Annotated swaps in an antibody Fv against glutaredoxin

The target was glutaredoxin: MELKEQIINDIKTNSIMLYMKGTPEMPQCGFSNAVVQVLNHYGVEYNSTNVLADPEIRVKLSEYSNWPTIPQLFVKGELIGGADIAMELHNNGQLLDILDSPGEKIE

The starting Fv, with its heavy chain (HC) and light chain (LC) each numbered sequentially, was: VH: QVQLVQSGAEVKKPGASVKVSCKASGYTGNDMGANWMRQAPGQGLEWMGWIYSNEGLTKYADKFQGRVTFTLDTSISTAYMELSRLRSDDTAVYYCARLKPRILVPAYWGQGTLVTVSS VL: DVVMTQSPLSLPVTLGQPASISCRSSQSLLLSNGNTNLHWYLQKPGQSPQLLIYKVSNRLSGVPDRFSGSGSGTDFTLKISRVEAEDVGVYYCMQGHIDPSTFGQGTKLEIK

The predicted pose of the binder on its target:
């Protein structure tokens, strides 16, 4: 399976999918760690891919998502954003609703 | 509630530099960076680039590469754009804009900063 | 660079009548994720641009339902079902598909 196709499949078949530097057990940057801690706070199950394992992962991911930074969080196939956006949604009380059901895009 | 307030109008000579600030307020505590655009008098909008606080990543449109620098001071929720070696055709209103969470599209715009470069 | 071409560039309209603005891109704006990053802004005289429609057809909250967006691939349309005086200004389409993001030339809507 081509790498881009695998990325698309992982995003579409996992209800919560995280692309990060490192692993949830050993995050390799503060931004990736922040998302891990927020997901752990809610106790949700999720899958992850370490983009440091293959530099092509980040390239193909960002082409697909049209988002330039790592980490990238997907819920039910939809890009939520990076660490800063995930933290904003957590702090304003919106993230749990998104994690339980993908919402329509709203302002 | 969300507001972007830019620094005031500037008049510069050719060859000088200008630094425009863009302070955000009304967020619940996270700084997502900025997009920068400009609009010459009577002209349309032109994208200059973006900066994200995540990773400190920047992208500059090719025509500004080497003359423009974006920075952030996240402690005061302020983005900066510095344009050097100014020319008369850099006369424009400069805008900052930020993404609206969830839709991920520039939806919050500053009031604009007029920079006039007199030949 | 993706070139965005709007037509018409000047659009005089009688109050209460419909208006339609076309935007064409030099290449497809369809992402492989199914999204199309084509947006519509209105710049009222003396003001900053304001977002009306994002990702082809989604109205921003607070935008009247007389505004609608449609299109796919390279051809996009903004429609106003009944023009009101507050709709005066310059309309821009914008693509966020490929850096550099680019805007159409603008369509100046005026009441005749």
């Amino acid at each position: 399976m081509e790498l881009k196709e695998q990325i698309i499949n992982d995003i579409k078949t996992n209800s919560i999918m995280l692309y990060m530097k490192g692993t949830p057990e050993m995050p390799q940057c503060g931004f990736s760690n922040a998302v891990v801690q927020v997901l752990n706070h809610y106790g949700v199950e999720y899958n992850s891919t370490n983009v440091l394992a293959d530099p092509e992962i980040r390239v193909k991911l960002s082409e697909y998502s049209n988002w330039p930074t790592i980490p990238q969080l997907f819920v039910k196939g939809e890009l939520i954003g990076g660490a800063d956006i995930a933290m904003e949604l957590h702090n304003n009380g919106q993230l749990l609703d998104i994690l339980d059901s993908p919402g329509e895009k709203i302002e | 509630q969300v507001q972007l307030v830019q620094s005031g109008a500037e008049v510069k000579k050719p060859g000088a530099s200008v630094k425009v600030s863009c302070k955000a307020s009304g967020y619940t505590g996270n700084d997502m960076g900025a997009n920068w655009m400009r609009q010459a008098p009577g002209q349309g909008l032109e994208w200059m680039g973006w900066i994200y606080s995540n990773e400190g990543l920047t992208k500059y449109a090719d025509k500004f590469q080497g003359r423009v620098t974006f920075t952030l001071d996240t402690s005061i929720s302020t983005a900066y754009m510095e344009l050097s070696r100014l020319r008369s055709d850099d006369t424009a209103v400069y805008y900052c804009a930020r993404l609206k969470p969830r839709i991920l599209v520039p939806a919050y715009w500053g009031q604009g900063t007029l920079v006039t470069v007199s030949s | 660079d993706v070139v965005m071409t709007q037509s018409p560039l000047s659009l005089p309209v009688t109050l209460g009548q419909p208006a339609s603005i076309s935007c064409r891109s030099s290449q497809s704006l369809l992402l492989s994720n199914g999204n199309t990053n084509l947006h519509w802004y209105l710049q009222k005289p003396g003001q900053s641009p304001q977002l009306l429609i994002y990702k082809v057809s989604n109205r921003l909250s607070g935008v009247p339902d007389r505004f609608s967006g449609s299109g796919s691939g390279t051809d996009f349309t903004l429609k106003i079902s009944r023009v009101e005086a507050e709709d005066v200004g310059v309309y821009y389409c914008m693509q966020g598909h490929i850096d550099p993001s680019t805007f159409g030339q603008g369509t100046k809507l005026e009441i005749k």

All structures and binding outcomes were computed predictions, not measurements.

The first design made the swap HC p.Tyr52Phe in CDR-H2, where the tyrosine lay against target Trp67, Pro68 and Thr69. Once it was introduced, the predicted interaction strengthened, and this design became the incumbent, the base for further swaps. Phenylalanine kept the same partners, suggesting that this largely nonpolar patch needed no hydroxyl. Elsewhere, HC Arg102 lost contact with target Ile106.

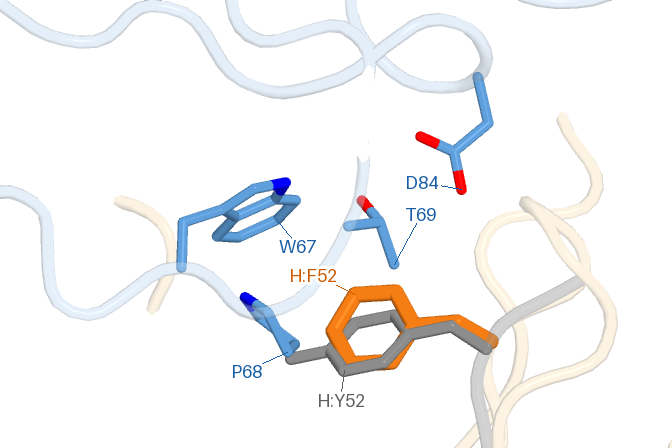
HC p.Tyr52Phe, with the old side chain in gray, the new one in orange, and target Trp67, Pro68, Thr69 and Asp84 in blue. Each close-up shows one of several predicted models, with close polar atoms joined by dashes; only those that persist from model to model count as bonds in the text.

HC p.Ser53Pro replaced a CDR-H2 serine that grazed target Phe31 and Asp84. The variant was predicted to lose a great deal of affinity and was set aside. It could not be placed reliably on the target. Proline restricts the backbone and lacks an amide hydrogen, so it may have distorted the loop.

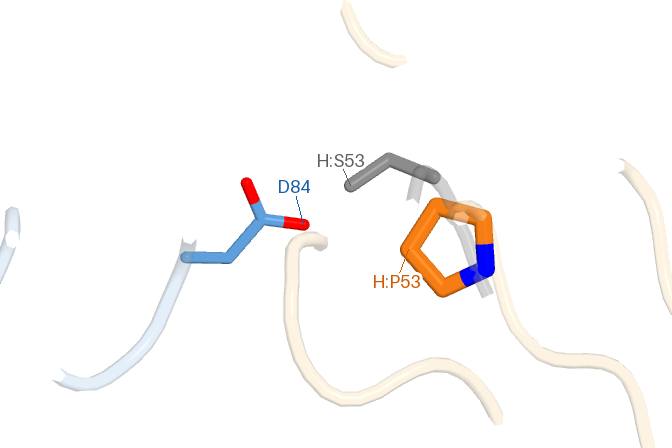
HC p.Ser53Pro beside target Asp84.

HC p.Asp31Lys/p.Pro101Gly changed a CDR-H1 aspartate that brushed target Asp84 and a CDR-H3 proline that rested on target Leu89. Predicted binding was far looser than the incumbent's, and neither swap was kept. No dependable binding geometry emerged. Glycine may have loosened CDR-H3, but its effect could not be separated from the lysine's.

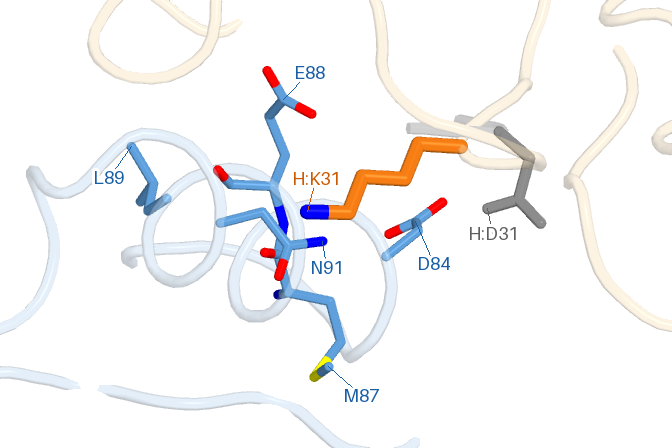
HC p.Asp31Lys overlaid on the earlier design's pose, with target Asp84, Met87 and Glu88.

HC p.Arg102Leu altered a CDR-H3 arginine that leaned on target Ile98. With this swap, modelled affinity held about steady, and the incumbent stayed. Leucine touched target Leu89 and Ile98, while HC Thr28 gained hydrogen bonds to target Glu88 and HC Glu55 lost its packing against target Ile70. The arginine probably contributed through its hydrocarbon stem, which leucine could mimic.

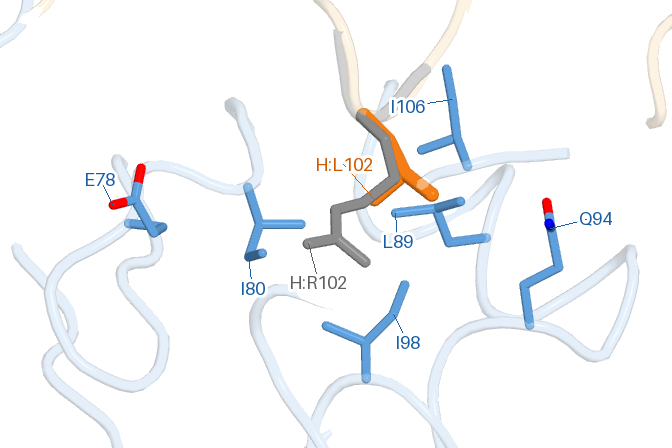
HC p.Arg102Leu among target Leu89, Ile98 and Ile106.

HC p.Asn54Leu replaced a CDR-H2 asparagine that nestled against target Phe31 and Thr69 and hydrogen-bonded to the backbone of target Ile70 and Ala83. With it made, the Fv was expected to bind far worse, so the asparagine stayed. The resulting complex was too uncertain to read. Leucine is similar in size but cannot hydrogen-bond through its side chain, which probably left the target's backbone groups unsatisfied.

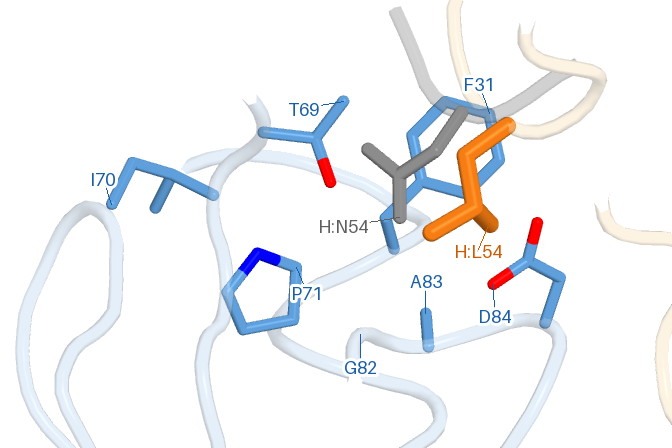
HC p.Asn54Leu overlaid on the earlier design's pose, with target Phe31, Thr69, Ile70 and Ala83.

HC p.Phe52Val/LC p.His97Tyr changed the ring lying on target Trp67, Pro68 and Thr69, along with a CDR-L3 histidine at the edge of target Asn66. This was predicted to be a much poorer binder than the incumbent and was dropped. It found no trustworthy placement. Valine may have been too short to cover the patch, although the bulky tyrosine could also have been responsible.

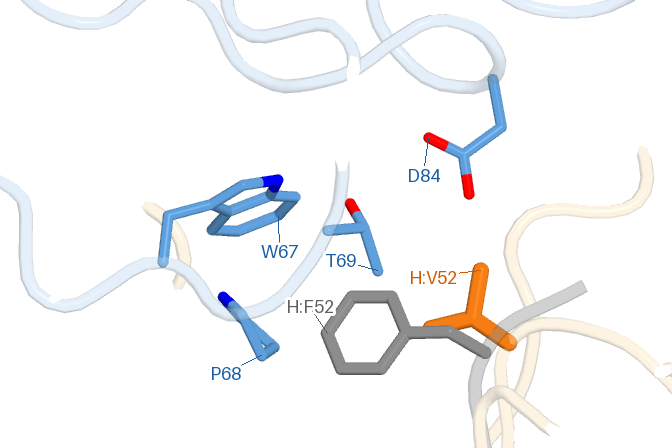
HC p.Phe52Val overlaid on the earlier design's pose, with target Trp67, Pro68 and Thr69.

LC p.Ser32Asn enlarged a CDR-L1 serine in light contact with target Lys4 and Tyr64. Once it was introduced, the computed interaction weakened, and the serine was retained. Asparagine made the same faint contacts, so these did not explain the loss.

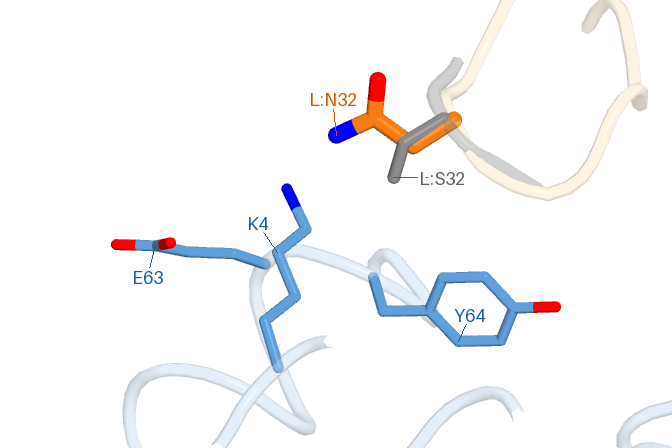
LC p.Ser32Asn near target Lys4, Glu63 and Tyr64.

HC p.Asn54Ser/LC p.Asn37Val changed the asparagine bonded to the backbone of target Ile70 and Ala83, plus a CDR-L1 asparagine that skimmed target Asn66. The variant was predicted to lose much affinity and was discarded. HC Ser54 still met target Phe31 and hydrogen-bonded to target Thr69, but the backbone bonds vanished, the Fv shifted, and HC Glu55 stopped packing against target Ile70. LC Val37 remained peripheral. Serine was plausibly too short to stand in for HC Asn54, though neither swap was tested alone.

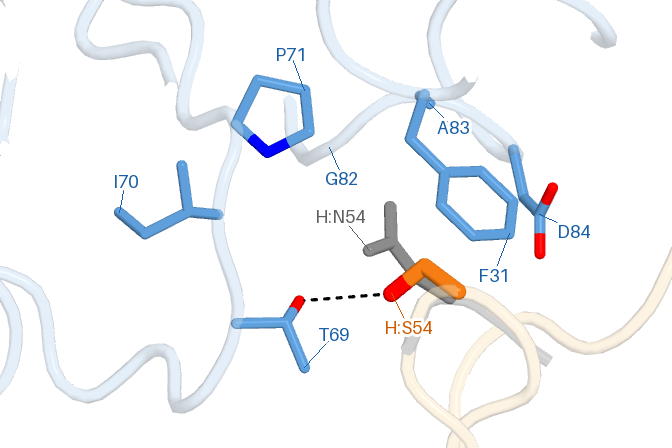
HC p.Asn54Ser with target Phe31, Thr69, Ile70 and Ala83.

LC p.Ile98Leu altered a CDR-L3 residue with no consistent target contact. Predicted binding was tighter, and this design became the incumbent. Leucine had no regular partner on the target either, though HC Thr28 gained a hydrogen bond to target Glu88 and packing against target Asn92. Any benefit was presumably indirect, perhaps through how the loops settled together.

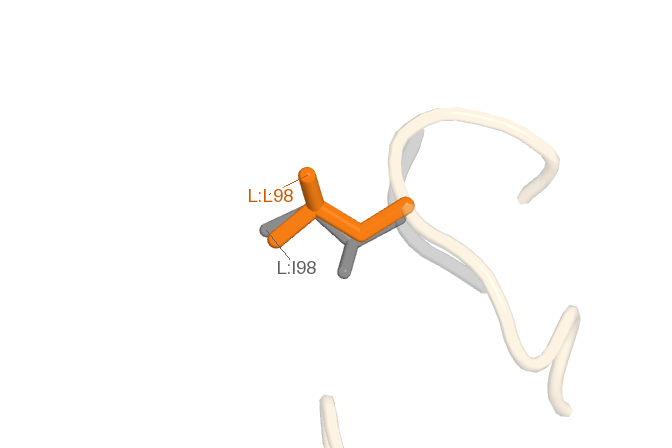
LC p.Ile98Leu, with no target residue near enough to be drawn.

HC p.Ser53Pro was then tried on the new incumbent, whose serine still grazed target Phe31 and Asp84. With the Fv carrying it, expected affinity fell sharply, and it was rejected. Proline pressed against target Asp84, but HC Asn54 lost its bond to the backbone of target Ala83, and HC Glu55 lost its backbone bond and packing with target Ile70. This supported the idea that proline pulled its neighbours out of position.

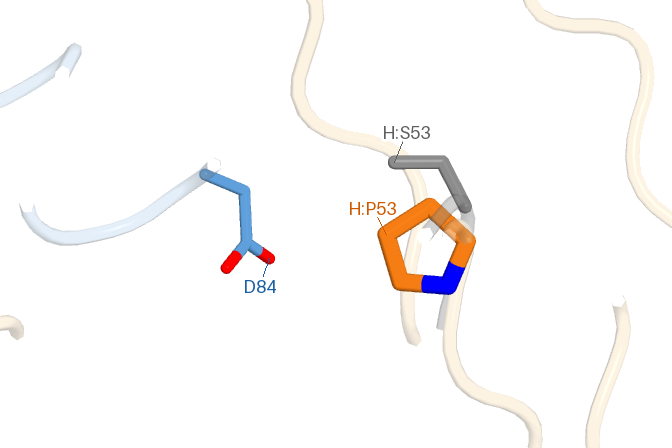
HC p.Ser53Pro next to target Asp84.

LC p.Ser32Leu put a hydrophobic side chain where serine brushed target Lys4 and Tyr64. With this swap made, the Fv was predicted to bind far worse, and the incumbent stood. No reliable arrangement was found. Together with the asparagine result, this hinted that the position preferred a small residue.

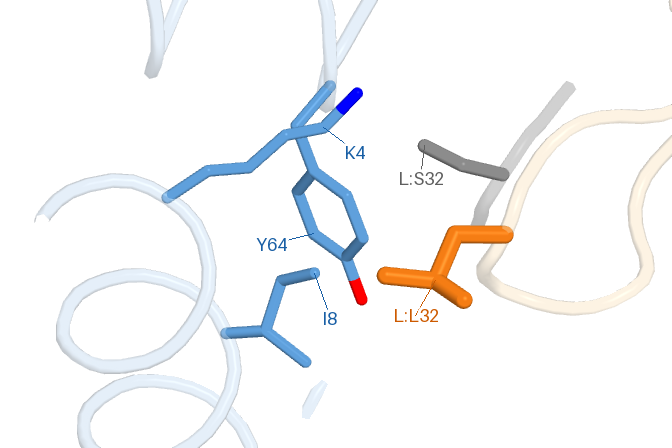
LC p.Ser32Leu overlaid on the earlier design's pose, with target Lys4, Ile8 and Tyr64.

HC p.Arg102Leu/LC p.Ser32Leu changed that same serine and the arginine, which now lay across target Leu89, Ile98 and Ile106. The pair gave a poorer predicted binder than the incumbent and was not kept. HC Leu102 preserved the arginine's contacts, LC Leu32 met target Lys4, and LC Tyr54 gained a hydrogen bond to target Glu107. However, target Glu88 lost hydrogen bonds from HC Thr28 and Gly29 and packing from HC Met32. The single swaps pointed to LC Leu32 as the likelier liability, though why the pair suffered less than that swap alone was unclear.

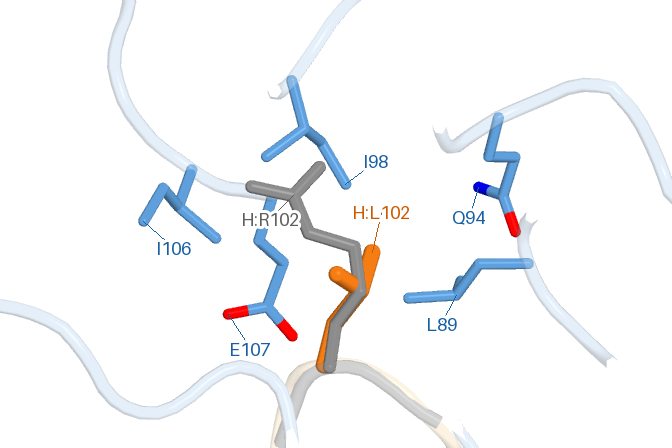
HC p.Arg102Leu with target Leu89, Ile98, Ile106 and Glu107.

LC p.His97Asp placed a negative charge where histidine lightly touched target Asn66. Once it was introduced, the modelled interaction weakened greatly, and the incumbent remained. Aspartate touched that residue just as lightly, but HC Thr28 and Glu55 lost packing against target Asn92 and Ile70, respectively, and HC Asn54 lost its bond to target Ala83. A carboxylate is costly to shield from water and may have unsettled the fit, although the local contacts showed no cause.

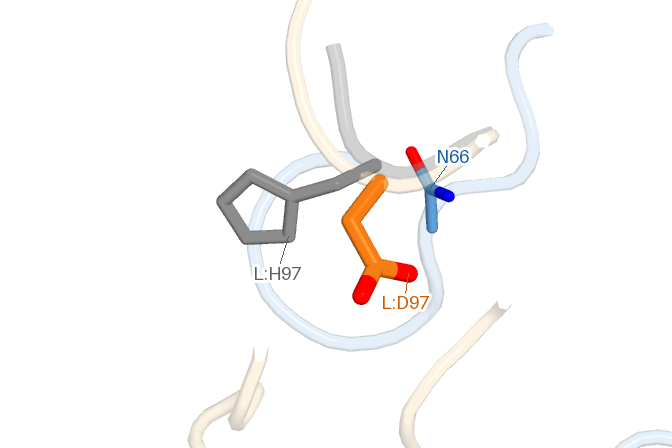
LC p.His97Asp beside target Asn66.

HC p.Asn30Thr/LC p.Ser32Leu changed a CDR-H1 asparagine on the fringe of target Glu88 and Asn91, and the serine near target Lys4 and Tyr64. The variant was predicted to lose affinity heavily and was set aside. Its position on the target was uncertain. The leucine alone had already caused a large predicted loss, so little could be learned about the threonine.

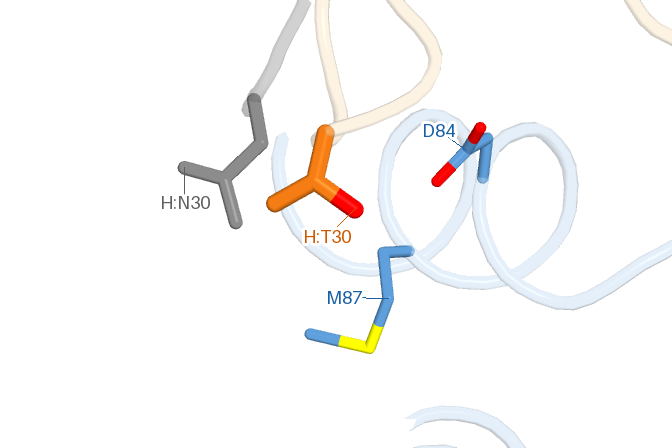
HC p.Asn30Thr overlaid on the earlier design's pose, with target Asp84 and Met87.

HC p.Asp31His/LC p.His97Ser changed the aspartate that brushed target Asp84 and the histidine that skimmed target Asn66. Predicted binding was tighter than the incumbent's, and both swaps were kept. HC His31 settled against target Asp84, while LC Ser97 stayed marginal. Removing an acid from beside another acid may have relieved repulsion, but the credit could not be assigned to either swap.

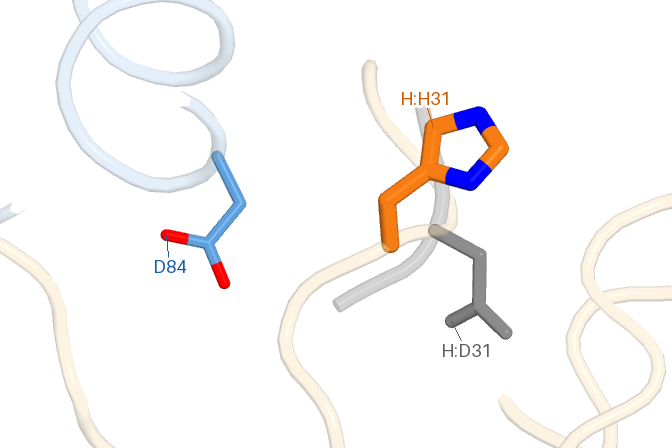
HC p.Asp31His beside target Asp84.

The best design overall therefore carried HC p.Asp31His/p.Tyr52Phe and LC p.His97Ser/p.Ile98Leu. It was predicted to bind far better than the starting Fv, with moderate confidence in its modelled interface.

Its sequence was: VH: QVQLVQSGAEVKKPGASVKVSCKASGYTGNHMGANWMRQAPGQGLEWMGWIFSNEGLTKYADKFQGRVTFTLDTSISTAYMELSRLRSDDTAVYYCARLKPRILVPAYWGQGTLVTVSS VL: DVVMTQSPLSLPVTLGQPASISCRSSQSLLLSNGNTNLHWYLQKPGQSPQLLIYKVSNRLSGVPDRFSGSGSGTDFTLKISRVEAEDVGVYYCMQGSLDPSTFGQGTKLEIK

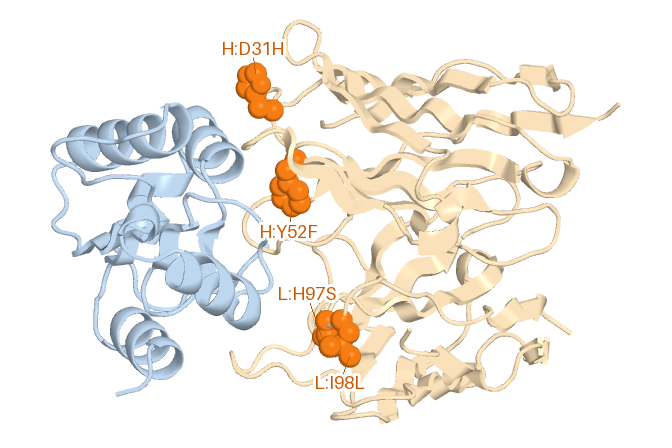
The whole final complex, with the target in pale blue, the binder in pale orange and the side chains that differ from the start as orange spheres.

Against this target, the predictions favored an undistorted CDR-H2: a ring at HC 52, preferably phenylalanine, over target Trp67, Pro68 and Thr69; serine at HC 53; and asparagine at HC 54 to bond with the backbone of target Ile70 and Ala83. At HC 102, arginine and leucine served about equally against the hydrophobic patch around target Ile98.

Other contacts in the final model were never tested by swaps. HC Glu55 formed salt bridges with target Lys21 and Arg58, HC Leu99 and Leu104 lay against target Trp67, and HC Thr28 and Gly29 hydrogen-bonded to target Glu88. LC Asn33 and Gly96 bonded to target Tyr64 and Asn66, respectively.

Around the rim, the predictions favored a small serine at LC 32, leucine at LC 98, and histidine at HC 31 together with serine at LC 97. They disfavored proline at HC 53, loss of the amide at HC 54, larger residues at LC 32 and aspartate at LC 97. A faint contact with the target did not mean that a position was free to change.